Our target was a DinB family protein from Paenibacillus.

Target sequence: MSKVLKRFEDFIENVNLINDEILDKSIGAWSVRDVISHLTNWDRYSLDVMVPLMEDGARLPEWVDHDKHNQIAVKKAAEYVNADSLKQDFRDTRLELVKALMNLNPELRFTIGKGKRTYSIDSYTKIFVHHDEHHMKQIQEIM

Starting minibinder: QPSKAYLEEFLEFYKFFVNLDGDDDDGKDKDKGGEEEELEELMKKMDPDDLEAVQFLFKAFFPVQ

Structure prediction before any mutation:
């Protein structure tokens, strides 16, 4: 397991440690609950759409419409029966994604959409590690 | 016109994205007085399609509201 993938997996514990009492607190227009659902929804997108197409030299699909994708995450946030189910869905999705990424050839390279930047599994994963840490900073500021 | 805070966040994300293959050492303070000029110079260097991807990711990952 690369350092990046380990860091990506280890974030599960950071989410687990978020106090249930703050899940309905606001970060701008979103609650903490919405943020966790948002992270899960992007992990689900990676797992269902991008990872299955990762092969050496592949051109993966363009990134989805961010507004529509994020609105789905906010709707889904309201559908979890409790904090445990919200956190469990994040954990299960993240573990499945990390497992899928680990099963790929670590030397493959790909492009995304019309862009010319080449990605590795690690550079793709770093985008989401950075994203995780950005949102954790927001959450920590309101705890 | 975008706020100074928005431009600062975008610049930090852009610098992170350009250095995806580099070390994990990032997040240091930058010269705040030159941020708009630095952004314009960086955006000139990037392929337009790659820049479009950065802008989509920024909006997707960092919803401002």
């Amino acid at each position: 397991m690369s350092k990046v993938l380990k860091r990506f997996e280890d974030f599960i514990e950071n989410v687990n440690l978020i106090n249930d009492e703050i899940l309905d607190k606001s970060i701008g227009a979103w609650s903490v609950r919405d943020v966790i659902s948002h992270l899960t929804n992007w992990d689900r997108y990676s797992l269902d759409v991008m990872v299955p197409l990762m092969e050496d030299g592949a051109r993966l699909p363009e990134w989805v419409d961010h507004d529509k994708h994020n609105q789905i995450a906010v709707k889904k946030a309201a559908e979890y029966v409790n904090a445990d189910s919200l956190k469990q869905d994040f954990r299960d999705t993240r573990l499945e994604l990390v497992k899928a990424l680990m099963n790929l050839n670590p030397e493959l390279r790909f492009t995304i959409g019309k862009g010319k930047r080449t990605y590795s599994i690690d550079s793709y994963t770093k985008i989401f590690v950075h994203h995780d840490e950005h949102h954790m900073k927001q959450i920590q500021e309101i705890m | 016109q975008p706020s100074k805070a928005y431009l600062e966040e975008f610049l930090e994300f852009y610098k992170f994205f350009v250095n995806l293959d580099g070390d994990d050492d990032d997040g240091k303070d930058k010269d705040k007085g030159g941020e708009e000029e630095e952004l314009e110079e960086l955006m000139k260097k990037m392929d337009p399609d790659d820049l479009e991807a950065v802008q989509f990711l920024f909006k997707a990952f960092f919803p401002v509201q």

Every structure and binding outcome here was computed, not measured.

## Variant 1

We began with Ala5→Pro, Phe17→Met and Val64→Pro. Of these binder residues, only Phe17, in helix 1, had steady contacts, lying against target Arg117 and Tyr119. The swaps brought a predicted gain in affinity, and this variant became the parent, the design to build on and compare against.

Met17 kept a backbone hydrogen bond to target Arg117 but leaned on Ile127. Flexible methionine may suit that hydrophobic neighbor, though the prolines could have contributed.

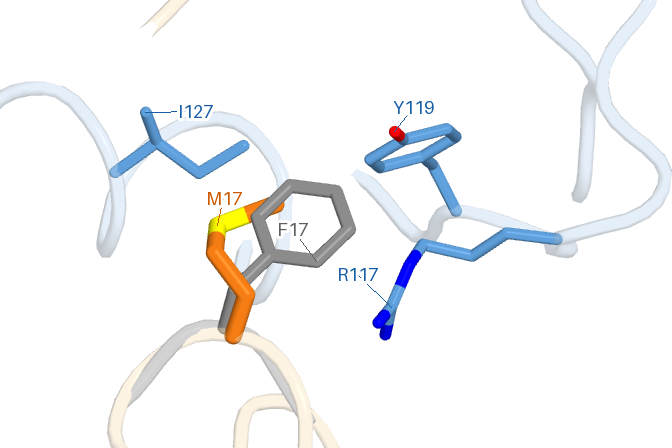
Phe17→Met by target Arg117, Tyr119 and Ile127, with the old side chain gray, the new orange and target residues blue. Throughout, dashed lines are the polar contacts of just the one model drawn; the text follows the consensus of the predictions, so the two can differ.

## Variant 2

Next came Gly22→Arg and Asp50→Arg. Loop residue Gly22 grazed target Lys126, while Asp50, in helix 3, hydrogen-bonded to the backbone of target Lys116 and Arg117. Predicted affinity fell sharply.

Arg22 found no steady partner, Arg50 sat near target Arg117, and binder Asp47 lost its salt bridge. Repulsion between positive charges was a likely cause.

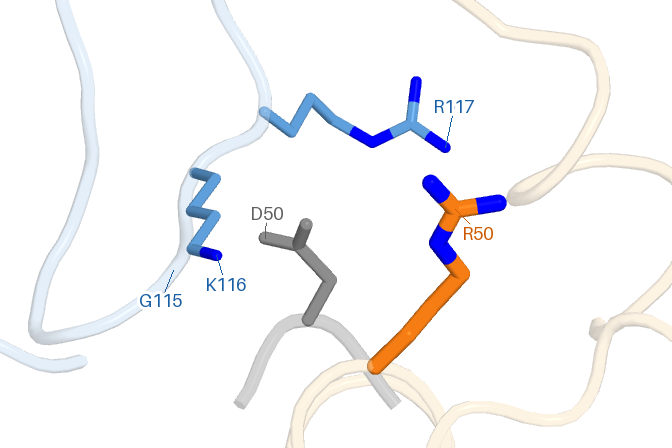
Asp50→Arg beside target Gly115, Lys116 and Arg117.

## Variant 3

Now consider two loop swaps, Leu20→Asn and Asp47→Lys. Leu20 nestled among target Arg117, Tyr119, Ser123, Lys126 and Ile127, and Asp47 paired with target Lys116. The computed verdict was an impaired binder.

Asn20 made hydrogen bonds but let go of target Tyr119 and Ile127, and Lys47 held nothing. Lost hydrophobic contact and the broken salt bridge may both have mattered.

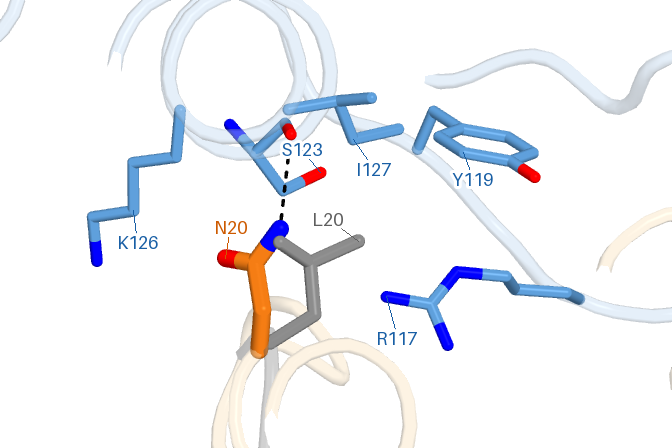
Leu20→Asn among target Arg117, Tyr119, Ser123, Lys126 and Ile127.

## Variant 4

Leu20→Tyr changed that same leucine, alongside Phe62→Tyr in the binder's tail, where Phe62 rested on target His134. As modeled, the pair appeared to impair binding.

Tyr62 added a hydrogen bond to target His130, but Tyr20 missed target Tyr119 and Ile127. Perhaps the larger ring fitted leucine's place poorly.

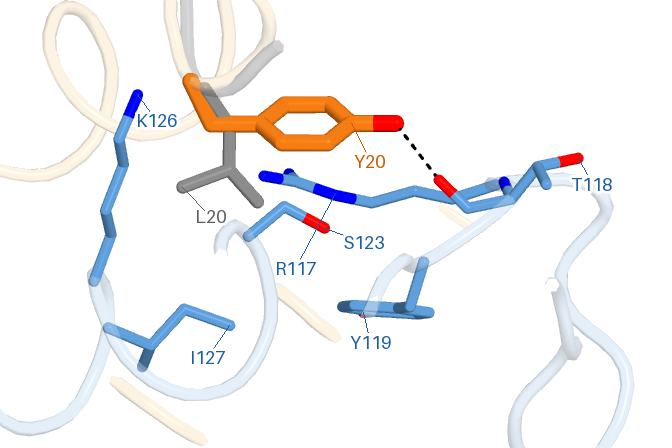
Leu20→Tyr near target Arg117, Tyr119, Ser123 and Ile127.

## Variant 5

Here we had Phe61→Glu and Pro63→Phe. Phe61, in helix 3, sat against target Trp42, Ile127, Phe128 and His131, and Pro63 against target Trp30. The binder lost predicted affinity relative to the parent.

Glu61 shifted toward target His130 and His134, and Phe63 had no lasting contact. A charged side chain probably could not replace a ring among those hydrophobic residues.

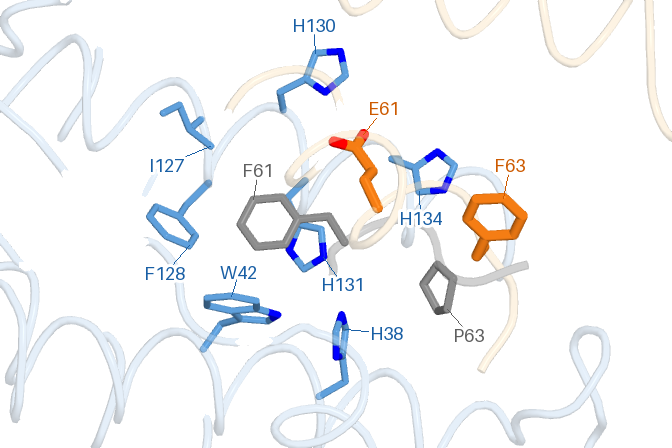
Phe61→Glu and Pro63→Phe with target Trp42, Ile127, Phe128 and nearby histidines.

## Variant 6

Leu20→Phe and Pro63→Gly replaced the leucine with five target neighbors and the proline on target Trp30. Predicted affinity dropped steeply.

Phe20 kept most of leucine's contacts, apart from packing against target Lys126, while Gly63 released target Trp30. Glycine may have loosened the tail, but the contacts don't fully explain so large a loss.

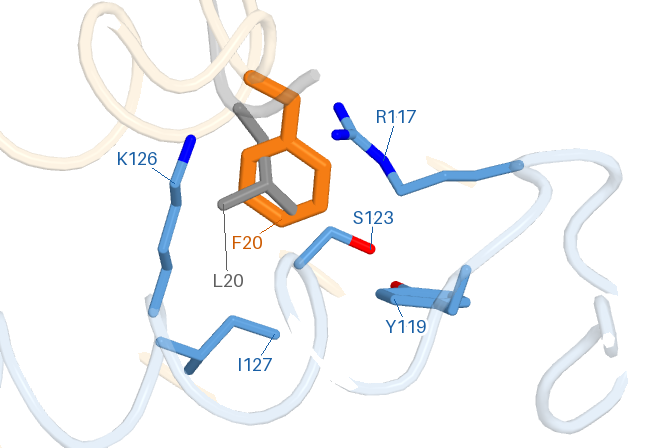
Leu20→Phe among target Arg117, Tyr119, Ser123, Lys126 and Ile127.

## Variant 7

In helix 3 came Phe56→Tyr and Lys59→Tyr. Phe56 brushed target Trp63 and His66, and Lys59 lay on that same histidine. The prediction was a roughly equivalent binder, so the parent stayed.

Tyr56 hydrogen-bonded to the target backbone from Val64 to His66, and Tyr59 kept the histidine contact. Those new bonds may only have repaid the cost of displacing water.

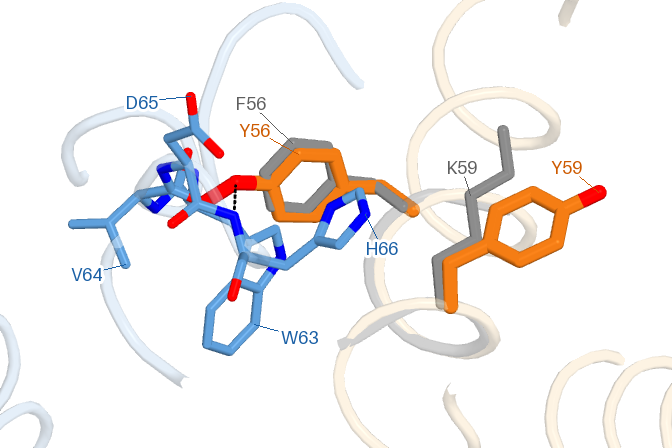
Phe56→Tyr and Lys59→Tyr along target Trp63 to His66.

## Variant 8

Leu20→His, Phe61→Ile and Phe62→His changed two residues touching target Ile127 and one touching His134. In the model, they appeared to impair binding severely.

No reliable bound arrangement emerged, so we had no contacts to read. Altering three hydrophobic side chains at once plausibly removed too much support.

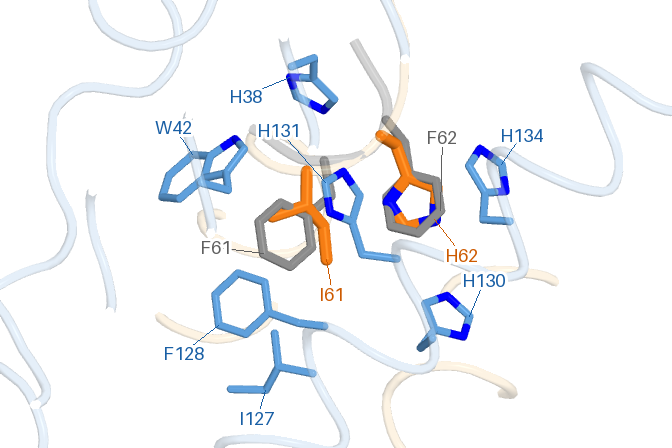
Phe61→Ile and Phe62→His with target Trp42, Ile127, Phe128 and His134.

## Variant 9

Met17→Val, Phe61→Thr and Phe62→His replaced the methionine on target Ile127 and the rings on target Phe128 and His134. A large loss in predicted affinity followed.

Again, the binder could not be placed with confidence. Small, polar threonine seemed a poor substitute for Phe61, though no swap could be blamed alone.

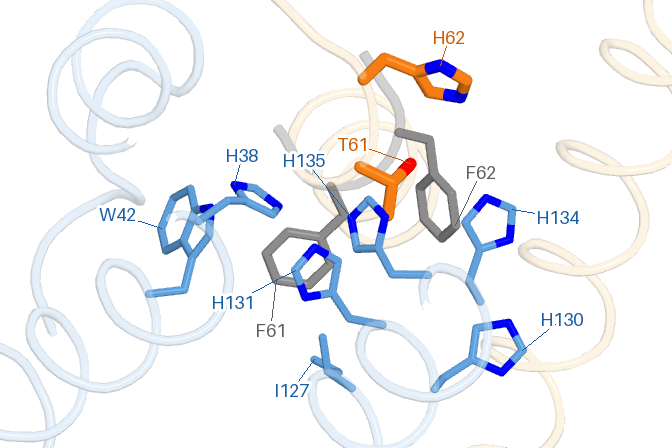
Phe61→Thr and Phe62→His with target Trp42, Ile127, His131 and His134.

## Variant 10

Met17→Phe restored the original ring where methionine touched target Ile127, and Lys30→Val changed a loop residue with no steady partner. Predicted affinity went down.

Phe17 left target Ile127 and returned to Arg117 and Tyr119. Together with our first variant, this suggested that methionine's reach was useful, although neither comparison isolated it.

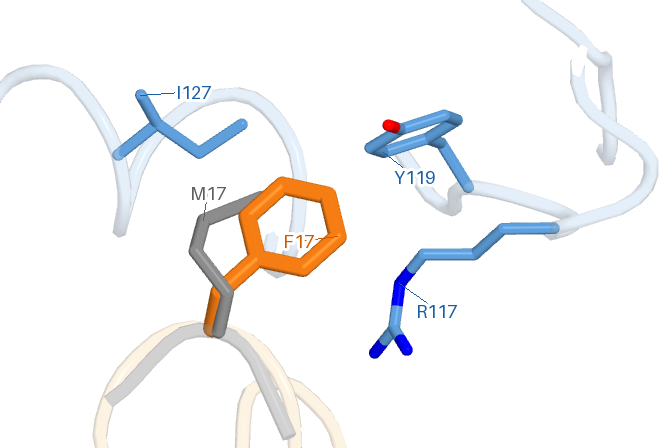
Met17→Phe by target Arg117, Tyr119 and Ile127.

## Variant 11

Take Phe16→Met and Leu57→Val. Phe16, in helix 1, met target Lys126, Ile127 and His130, while Leu57, in helix 3, spanned target Trp63 and Ile127. The computed verdict was a weaker binder.

Met16 lost target Lys126, and Val57 no longer reached target Ile127. The smaller side chains probably covered this surface less well.

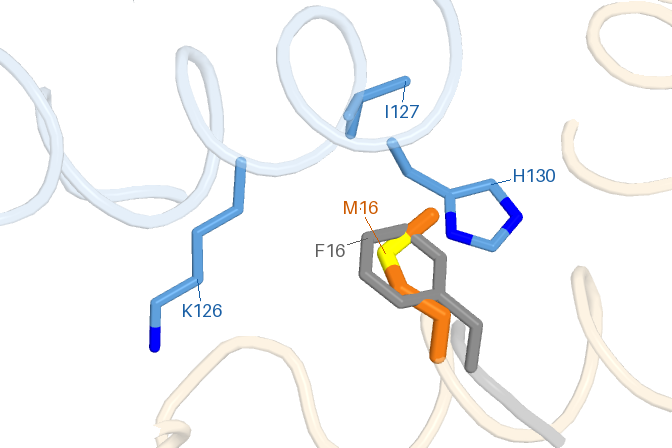
Phe16→Met beside target Lys126, Ile127 and His130.

## Variant 12

Ala53→Gln and Phe56→Met both lay in helix 3, where Ala53 had no steady contact and Phe56 only skimmed target Trp63 and His66. As modeled, they appeared to enhance binding, and both passed into the new parent.

Gln53 hydrogen-bonded to target Glu62 and the Ile112 backbone and lay against Trp63. Met56 settled onto target Trp63 and His66, and binder Asp49 gained a salt bridge to target Lys116. Glutamine's reach and methionine's flexibility may both have helped.

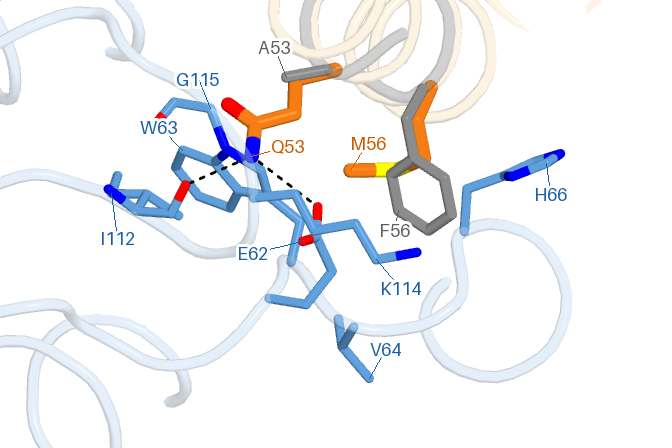
Ala53→Gln and Phe56→Met with target Glu62, Trp63, His66 and Ile112.

## Variant 13

Met17→Glu and Phe61→Ile changed two residues that shared target Ile127. The binder showed a large predicted loss of affinity against its new parent.

Glu17 kept only its backbone bond, and Ile61 lost target Trp42, Ile127 and Phe128. Binder Met56 also came away. Uncovering the hydrophobic patch was the likely cost.

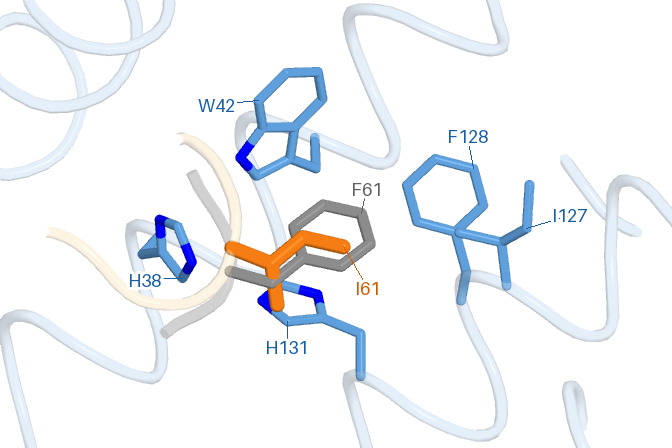
Phe61→Ile near target Trp42, Ile127, Phe128 and His131.

## Variant 14

Then came Asp26→Glu, at a loop position without steady contacts, and Phe62→Arg, replacing the ring on target His134. Predicted affinity went up, and this variant became the parent.

Glu26 stayed free, and Arg62 only grazed target Trp30, Asn70 and His134. Binder Leu57 regained target Ile127 and binder Pro63 picked up target Ala29, while binder Phe61 lost target Trp42. The tail may have settled better, but the contacts gave no clear explanation.

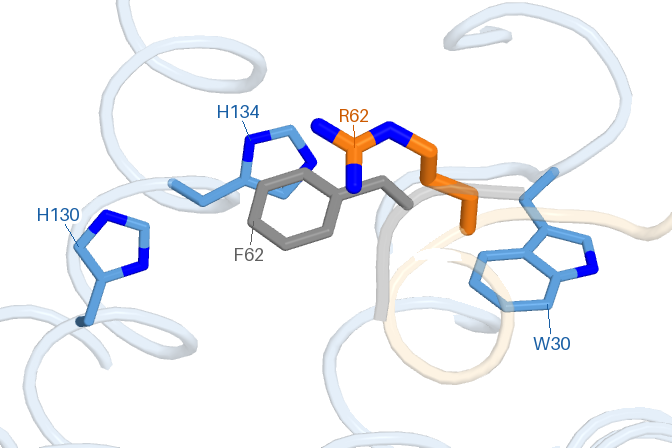
Phe62→Arg near target Trp30, His130 and His134.

## Variant 15

Gly34→Asp, Lys59→Ile and Arg62→Tyr changed an unengaged loop glycine, the lysine on target His66 and that lightly touching arginine. The verdict was a binder predicted to be impaired.

Ile59 kept its contact, and Tyr62 hydrogen-bonded to target His130. However, binder Met56 lost target Trp63 and His66, and binder Leu57 lost target Ile127. Gains at the tail may have come at helix 3's expense.

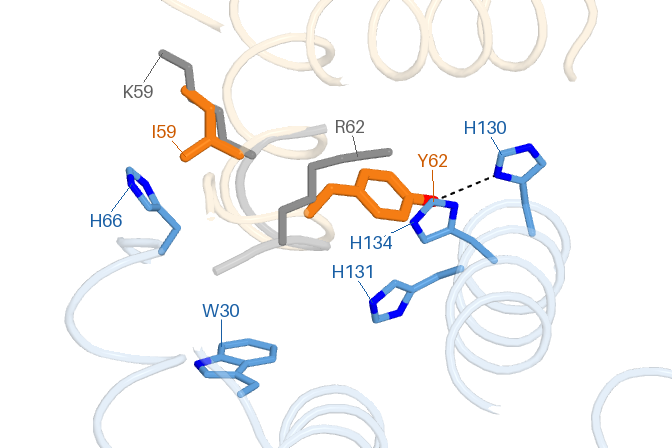
Arg62→Tyr and Lys59→Ile with target His66, His130, His131 and His134.

## Variant 16

Asp50→Glu lengthened the acid bonded to the backbone of target Lys116 and Arg117, and Phe61→Tyr added a hydroxyl to the ring on target Ile127, Phe128 and His131. Modeled binding appeared greatly weakened.

Glu50 traded those backbone bonds for a salt bridge with target Arg117. Tyr61 made new hydrogen bonds but packed against the target's histidines, leaving the Ile127 and Phe128 patch. Both sites probably needed a precise fit.

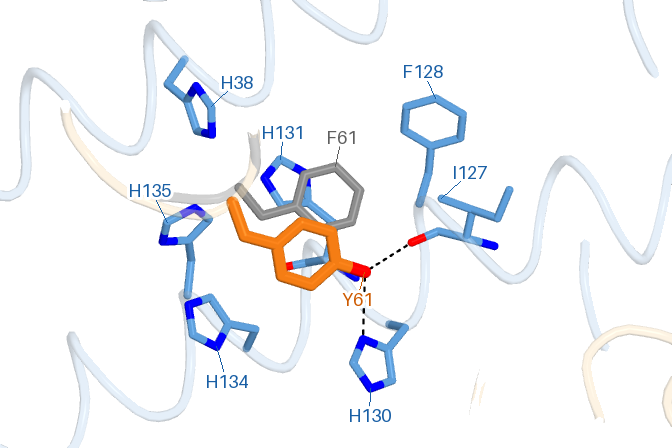
Phe61→Tyr with target Ile127, Phe128, His130, His131 and His134.

## What the predictions favored

The best design was variant 14, predicted to bind far better than the start, with a confidently modeled interface. It carried Ala5→Pro, Phe17→Met, Asp26→Glu, Ala53→Gln, Phe56→Met, Phe62→Arg and Val64→Pro.

Final sequence: QPSKPYLEEFLEFYKFMVNLDGDDDEGKDKDKGGEEEELEELMKKMDPDDLEQVQMLFKAFRPPQ

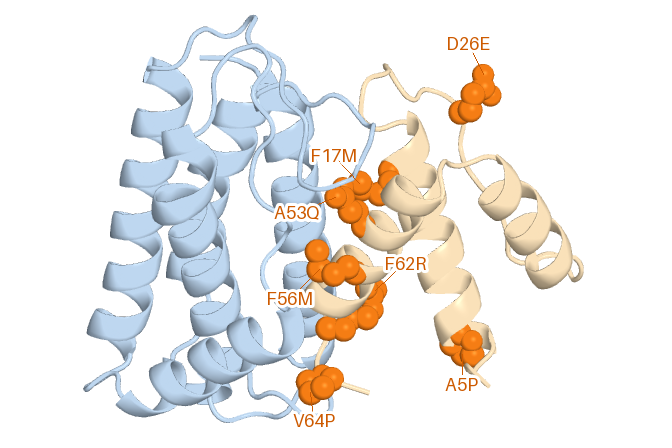
The final complex, with the target pale blue, the binder pale orange and side chains changed from the start as orange spheres.

So what did this target want? Swaps always came in groups, so each lesson is an inference. The predictions favored hydrophobic cover around target Ile127, supplied by binder Phe16, Met17, Leu20, Leu57 and Phe61. They favored acids at binder positions 47, 49 and 50, facing the target's positive Lys114 to Arg117 loop, with short aspartate at 50 to bond to its backbone. They also favored binder Gln53 and Met56 beside target Trp63, binder Pro63 on target Trp30, and arginine over a ring at binder position 62.

They argued against positive charge facing that loop, smaller side chains at binder positions 16 and 57, and replacing binder Leu20 or Phe61, even with residues that offered extra hydrogen bonds.